Substitutions in a minibinder against a bacterial sulfotransferase domain

The target is a bacterial sulfotransferase domain-containing protein, and the sequence here may be just one domain of it.

Target: MSYTELPAKRLLINSLPKSGTHLLAKSVEILGYKEHFEDQEIKEVPLFFNYREVKKRIGNQSQSKQEKISIGALTPYYVDLATIRHWLTLIAEKQYILGHIPWTPLLTPILQDLNYQHIFIIRDPRAVIASSIPFVLDTGKMPARHFLEEDFKSMSPSQRLDFILVGGYGAKAGVEIRNFAEVFRSMLAWSQEQNCLFIRFEDLVGEQGGGKSEKQRETMEKICHHLDIPFNETIVSHLGEIYNPSARTFRMGKIDGWKDSIEPADIEKLNTYCQPLCQEAGYEMS

Starting binder, 65 residues: MTYREEVEELAAEDPDDLYHYARKLYRKAKRGDREAAEALEYALELLKEAGWIGEGQTAEETFKY

Predicted complex (target, then binder):
Amino acid sequence: MSYTELPAKRLLINSLPKSGTHLLAKSVEILGYKEHFEDQEIKEVPLFFNYREVKKRIGNQSQSKQEKISIGALTPYYVDLATIRHWLTLIAEKQYILGHIPWTPLLTPILQDLNYQHIFIIRDPRAVIASSIPFVLDTGKMPARHFLEEDFKSMSPSQRLDFILVGGYGAKAGVEIRNFAEVFRSMLAWSQEQNCLFIRFEDLVGEQGGGKSEKQRETMEKICHHLDIPFNETIVSHLGEIYNPSARTFRMGKIDGWKDSIEPADIEKLNTYCQPLCQEAGYEMS
Amino acid sequence: MTYREEVEELAAEDPDDLYHYARKLYRKAKRGDREAAEALEYALELLKEAGWIGEGQTAEETFKY
Repeated sequence: MSYTELPAKRLLINSLPKSGTHLLAKSVEILGYKEHFEDQEIKEVPLFFNYREVKKRIGNQSQSKQEKISIGALTPYYVDLATIRHWLTLIAEKQYILGHIPWTPLLTPILQDLNYQHIFIIRDPRAVIASSIPFVLDTGKMPARHFLEEDFKSMSPSQRLDFILVGGYGAKAGVEIRNFAEVFRSMLAWSQEQNCLFIRFEDLVGEQGGGKSEKQRETMEKICHHLDIPFNETIVSHLGEIYNPSARTFRMGKIDGWKDSIEPADIEKLNTYCQPLCQEAGYEMS
Repeated sequence: MTYREEVEELAAEDPDDLYHYARKLYRKAKRGDREAAEALEYALELLKEAGWIGEGQTAEETFKY
């Protein structure tokens, strides 16, 4: 780091899984940001801040919560402050790293010290829950299995939904799954942080994802302002590249696509369970 | 661990994470890494079969930026 300049601006993109991290990544890449590994791979830095990548780097160290930062959504892994500060220090100017980091008062001081910008993307919790279940069960099209696949094989679709909603111990996987509502609320708490830009998947997808062009433009303008990048017509000309419509026929890329991937009987359960979360996060039920 | 082995582990755990690893492979392939290019083709096949990307979607279209 240069002794004669302020620390270089860097970016943390934060979310729950399945909330549009790849769309936000594309958005900031239009603005000239690069994923941290693009120019130079620093092997000790995780590819992104999730359970698997972090555990690979620090192994089976103590998982006590005291003075540690939780990394991961449904399966938390706790990292001491010195380690995460070290990883963040190694990321260069105009680079970003993706992560799934619940709100904590311990992270913001580190981000401020290192001149990091922070953007959080949220999605309708019903869509997030629904997108997780088919992915686990449809692993037969892939050569490998999701870590919960064995636990899910003995469950009906309704029981799998209950397990994701309530959480519990996945005996075959050997891991504890957190209650979804608690995880969602811990992520939503980032909306109260003054230095964290809070945006919505539904506002970023544009017309081809079932959103509105005006919302997409407004959201990109907010991102530009947050990153101190002038918003101009060149950026506007690239907005159509954020959402890739060719993927939408088989997945939940559209705002309301989650309703088609869930059994009708389970839609009412999702609506009932998520009603308070949607209210807290500003999503209308219907 | 080889690129292909990383692809297989990521596909087993979280295809969303595979998407971002494939982006890393794409950049390495653009710089001439032939092993990364081979692993990328495999990763894209897995993502297409799972519907994360479109059936006719090229690597360049996927990772343009």

The site is built mostly from helices and loops. Its target residues include acidic E29, E35, E38 and E41, basic K18, R52 and R248, and nonpolar F37, L47, F48 and M142.

All structures and binding changes here are computed, and none has been checked by experiment. Each mutant carries substitutions in the binder and is compared with the template, the best design so far.

Q: Binder L10 grazes target R52, while binder E13 lies against it and forms a salt bridge. True or false: L10→D/E13→Y weakens predicted binding.

A: False; predicted binding barely shifts, and the template stays. Binder D10 now pairs with R52, while Y13 rests against target R52 and F147 and hydrogen-bonds to T75. One salt bridge may simply replace another.

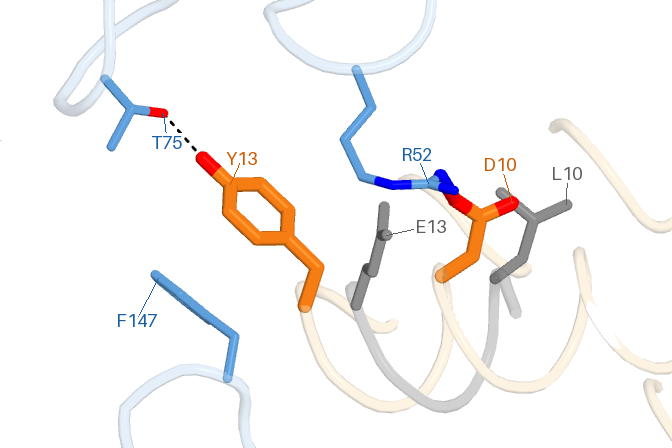
L10→D/E13→Y with target R52, T75 and F147, showing old side chains in gray, new ones in orange and target residues in blue. Dashes in these pictures mark polar contacts in a single prediction; only those that persist from model to model count as bonds in the text.

Q: Binder D16 brushes target K18, and binder D17 touches target F48 and hydrogen-bonds to N50. Tell me plainly, does D16→E/D17→Y help or harm binding?

A: It is predicted to help, and this mutant becomes the template. Binder E16 hydrogen-bonds to the backbone of target H22, while Y17 lies against target F48 and N50 and hydrogen-bonds to H100. Longer side chains probably span the gap better, though either substitution could be responsible.

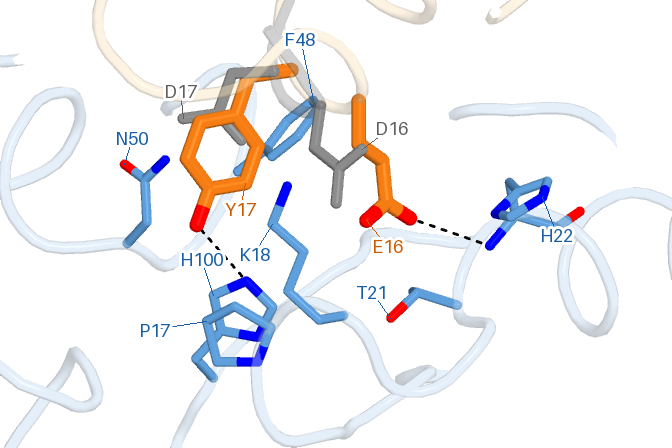
D16→E/D17→Y with target K18, H22, F48, N50 and H100.

Q: The backbone of binder E49 hydrogen-bonds to target R248, and binder Q57 hydrogen-bonds to target N244. Does E49→G/Q57→S weaken or strengthen binding?

A: It weakens predicted binding, so we keep the template. Binder G49 only skims target K141, and S57 finds no lasting partner. Serine may be too short, and glycine may loosen the binder's third helix.

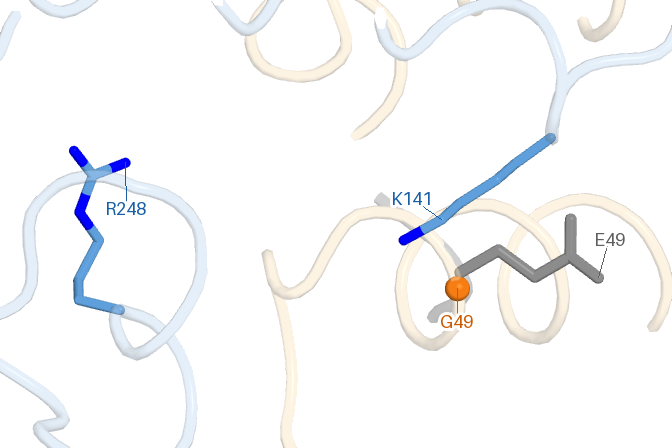
E49→G with target K141 and R248.

Q: Binder E16 bonds to the backbone of target H22, and binder Y21 rests on target L47. What do you predict E16→Y/Y21→L does to complex formation?

A: It is predicted to be strongly disfavoured, and the mutant is dropped. No reliable bound arrangement emerges, so contacts cannot tell us why.

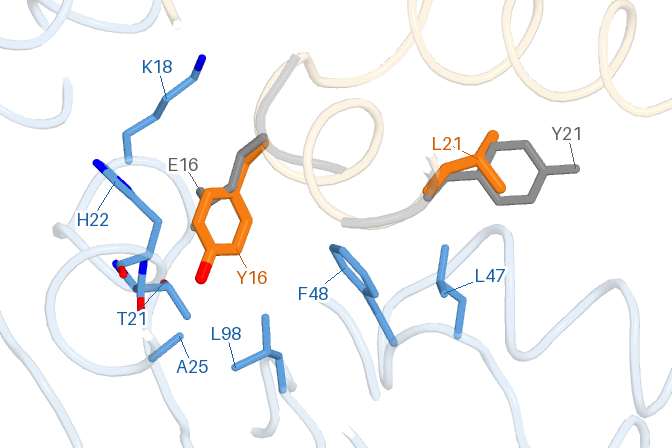
E16→Y/Y21→L laid onto the template's pose, with target K18, H22, L47 and F48.

Q: Binder Y17 meets target F48, N50 and H100, while binder K24 touches target F37 and pairs with E41. True or false: Y17→E/K24→R weakens predicted binding.

A: True, and by a large margin, so the template stands. The binder shifts on the target. Its E17 keeps only target F48, and its R24 pairs with target E35 instead of E41. Losing tyrosine's ring and hydrogen bond may unseat the second helix, but arginine could contribute.

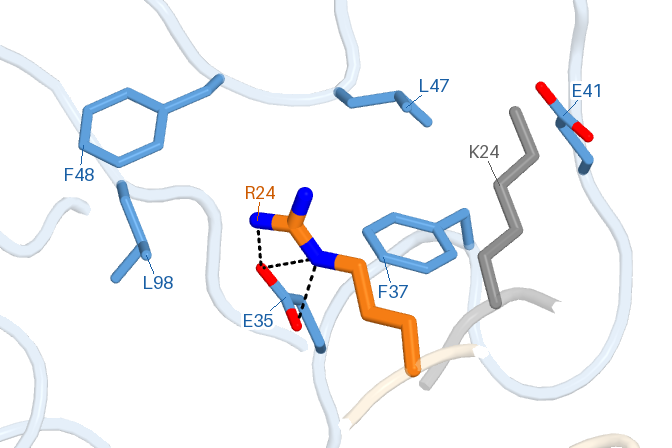
K24→R with target E35, F37 and E41.

Q: Binder K24 meets target F37 and E41. The binder's terminal Y65 lies across target K26, E29, I30 and E241, hydrogen-bonding to H238 and E241. Does K24→R/Y65→F help or harm?

A: It greatly harms predicted binding and is set aside. Binder R24 keeps the E41 salt bridge, but F65, lacking a hydroxyl, loses both hydrogen bonds and touches only E241. That hydroxyl may anchor the tail. Notice, though, that K24→R is in the previous mutant too, so we cannot blame F65 alone.

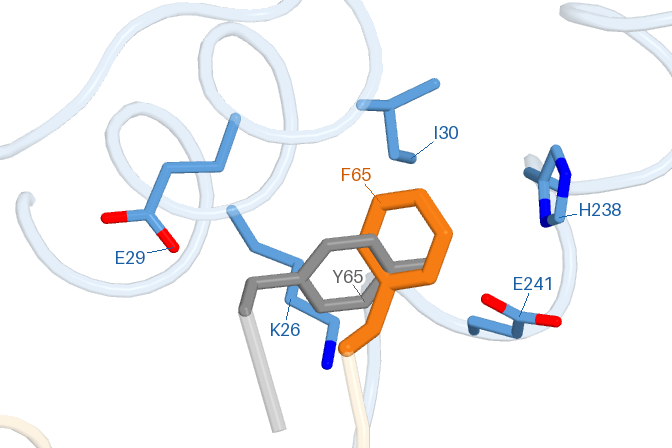
Y65→F with target K26, E29, I30, H238 and E241.

Q: Return to binder E16 and its hydrogen bond to the backbone of target H22. Does E16→R alone weaken or strengthen binding?

A: It sharply weakens predicted binding, and the template remains. There is no trustworthy placement to inspect. Since aspartate and glutamate both fit here, a bulky positive group may be crowded out or repelled by target K18.

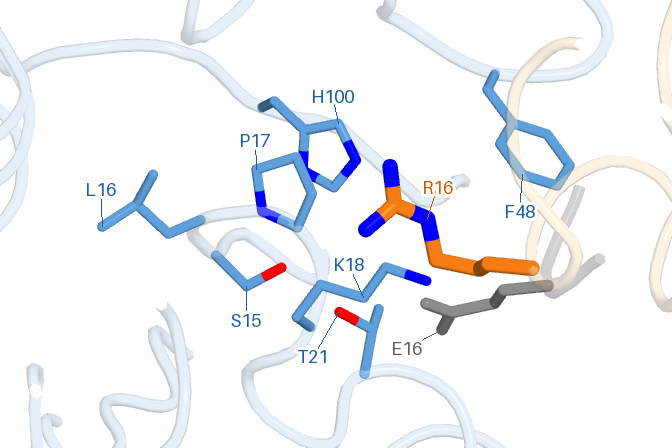
E16→R laid onto the template's pose, with target P17, K18, T21 and H100.

Q: Binder R23 forms salt bridges with target E29, E35 and E38, and binder E49 bonds through its backbone to target R248. What does R23→K/E49→R do to complex formation?

A: It is predicted to be favoured, giving us a new template. Binder K23 keeps those bridges and a hydrogen bond to target Y96, and settles against E35. Binder R49 keeps its backbone bond, lies along target K141 and M142, and hydrogen-bonds to the K141 backbone. The gain may come from lysine's fit, arginine's reach or both.

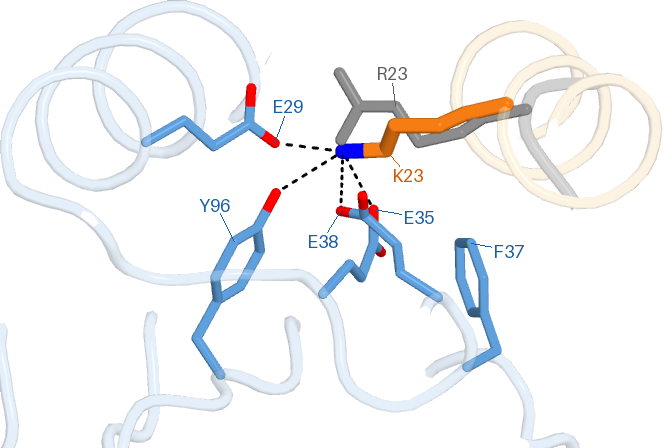
R23→K with target E29, E35, F37, E38 and Y96.

Q: In the first helix, binder L10 lightly touches target L47, R52 and E53, and binder A11 grazes target F135 and M142. True or false: L10→F/A11→L weakens predicted binding.

A: False; it hardly moves, and neither substitution is kept. Binder F10 nestles against target L47, F48, R52 and E53, and L11 against target M142 and P143. Binder R49 loses target K141, however, which may offset the added packing.

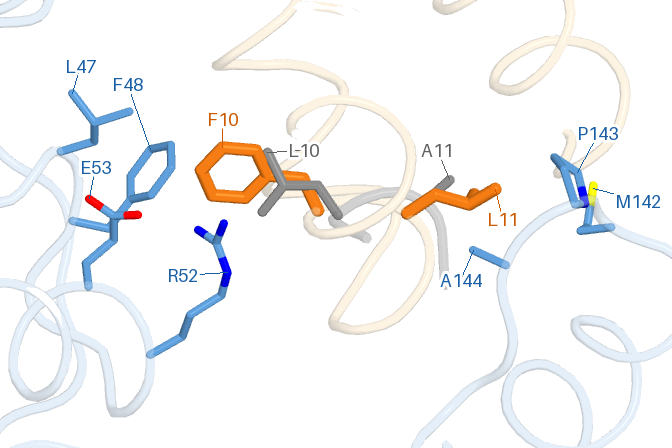
L10→F/A11→L with target L47, F48, R52, E53, M142 and P143.

Q: Binder K48, in the third helix, scarcely reaches target R248. Plainly, does K48→R help or harm?

A: Neither, really, by the prediction, so the template stays. Arginine carries the same charge and remains just as peripheral.

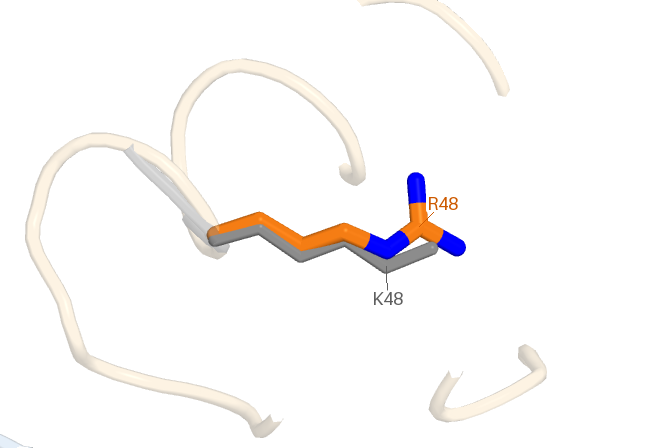
K48→R, with no target residue close enough to draw.

Q: Binder R27, in the second helix, lies against target E38 and forms a salt bridge with it. Does R27→F weaken or strengthen binding?

A: It strengthens predicted binding and joins the template. Binder F27 still covers E38 without the bridge. Nearby packing rearranges, with binder Y17 settling on target H100 and binder K24 on target L47 while some other contacts lapse. Perhaps a rigid ring costs less to hold in place than flexible arginine, but the contacts give no clear explanation.

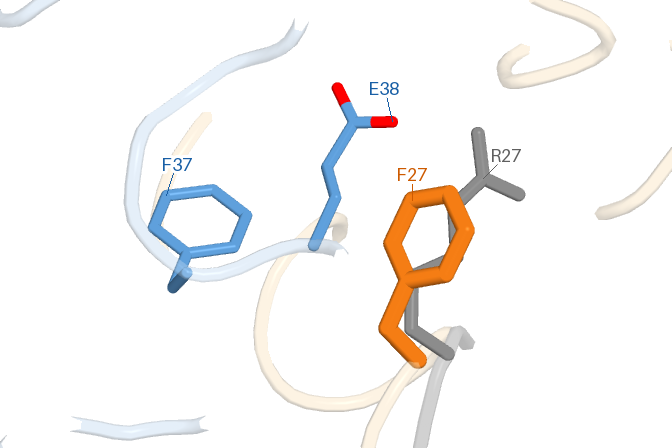
R27→F with target F37 and E38.

Q: Binder A50 makes only glancing contact with target M142, R248 and T249. What do you expect A50→Y to do to complex formation?

A: It is predicted to be essentially unaffected, and alanine stays. Binder Y50 reaches target F135 and M142, but that extra contact brings no evident benefit.

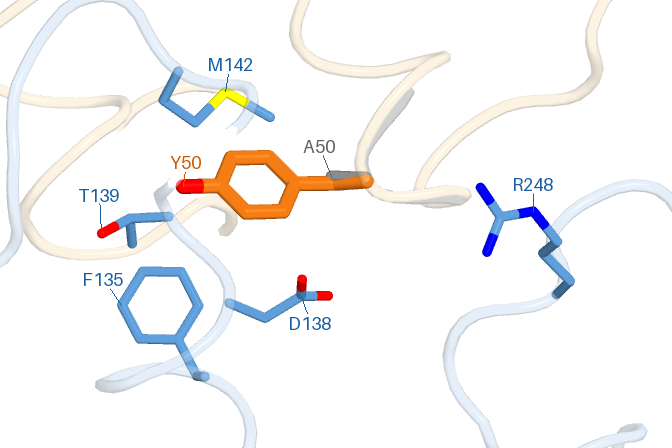
A50→Y with target F135, M142 and R248.

Q: Binder F27 covers target E38, and binder G51, in a loop, makes backbone hydrogen bonds with target R248 and T249. True or false: F27→K/G51→I weakens predicted binding.

A: True, severely, and the mutant is dropped. The binder shifts position. Its K27 pairs with target E38 and D39 but nears the like charge of target K34, while its I51 touches T249 without the backbone bonds. Since arginine is tolerated at binder position 27, losing glycine's backbone freedom seems the likelier cause, though it is not tested alone.

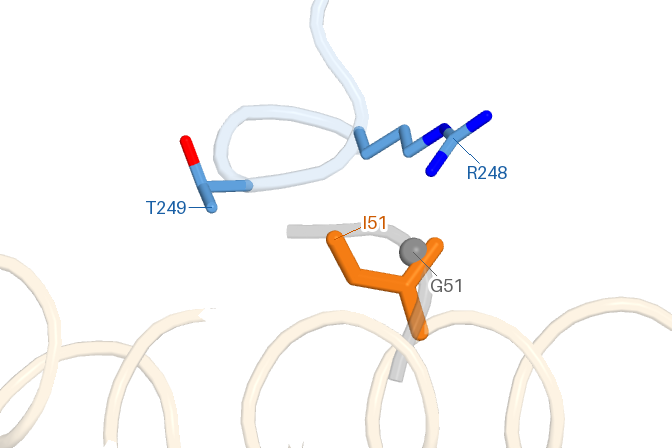
G51→I with target R248 and T249.

Q: Binder E9 forms a salt bridge with target R52. Tell me, does E9→Q help or harm?

A: Neither; computed binding is about level, and the template holds. Binder Q9 hydrogen-bonds to R52, and binder E6 and E13 probably supply enough negative charge nearby.

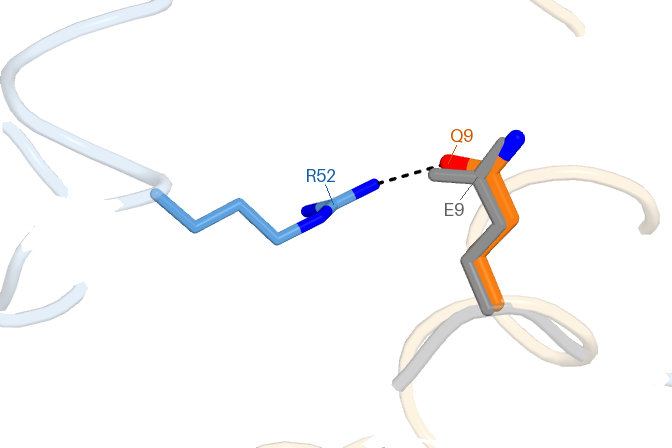
E9→Q with target R52.

Q: Binder E13 pairs with target R52, and binder R31 hydrogen-bonds to the backbone of target E38 and D39. Does E13→Y/R31→Y weaken or strengthen binding?

A: Neither; predicted binding is steady, and the template is unchanged. Binder Y13 rests on target R52 and F147, while Y31 hardly reaches E38 and D39. The new packing may balance the lost polar bonds.

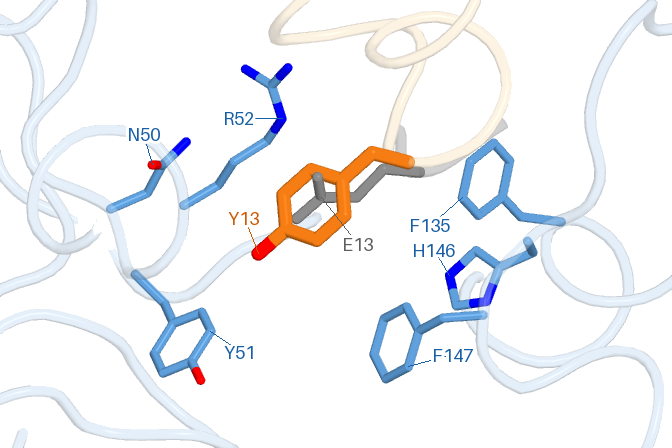
E13→Y with target R52 and F147.

The best design overall therefore carries D16→E/D17→Y/R23→K/R27→F/E49→R, and its predicted binding is far better than that of the starting binder.

Final binder: MTYREEVEELAAEDPEYLYHYAKKLYFKAKRGDREAAEALEYALELLKRAGWIGEGQTAEETFKY

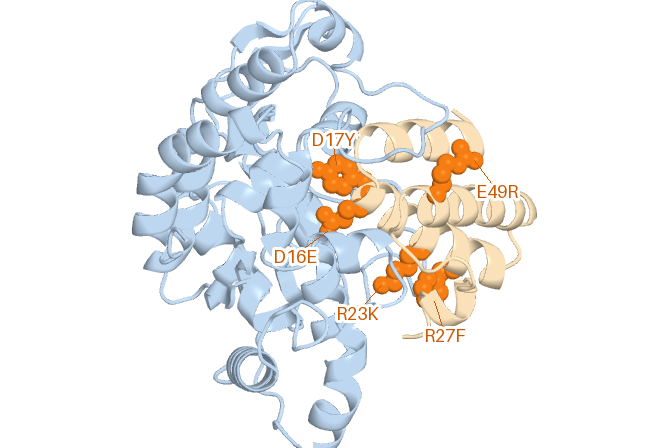
The whole final complex, with the target pale blue, the binder pale orange and side chains that differ from the start as orange spheres.

So what does this target want? The predictions favour an interface carried by the binder's second helix. It has glutamate at 16 reaching the backbone of target H22, tyrosine at 17 against target F48, N50 and H100, lysines at 23 and 24 facing the acidic patch, and phenylalanine at 27 over target E38. Beyond that helix, they favour arginine at binder position 49 beside target K141 and M142, glycine at 51 for backbone pairing, and tyrosine at 65 for target H238 and E241. Of these positions, only 16 and 27 are varied alone, so the other preferences are less certain.

The predictions tolerate some reshuffling of the acids around target R52, and offer no clear reward for extra bulk at binder positions 10, 11 or 50. They argue against arginine at binder position 16 and, from paired substitutions, advise caution with tyrosine at 16, leucine at 21, arginine at 24, glycine at 49, serine at 57, or the loss of binder Y17, G51 or Y65.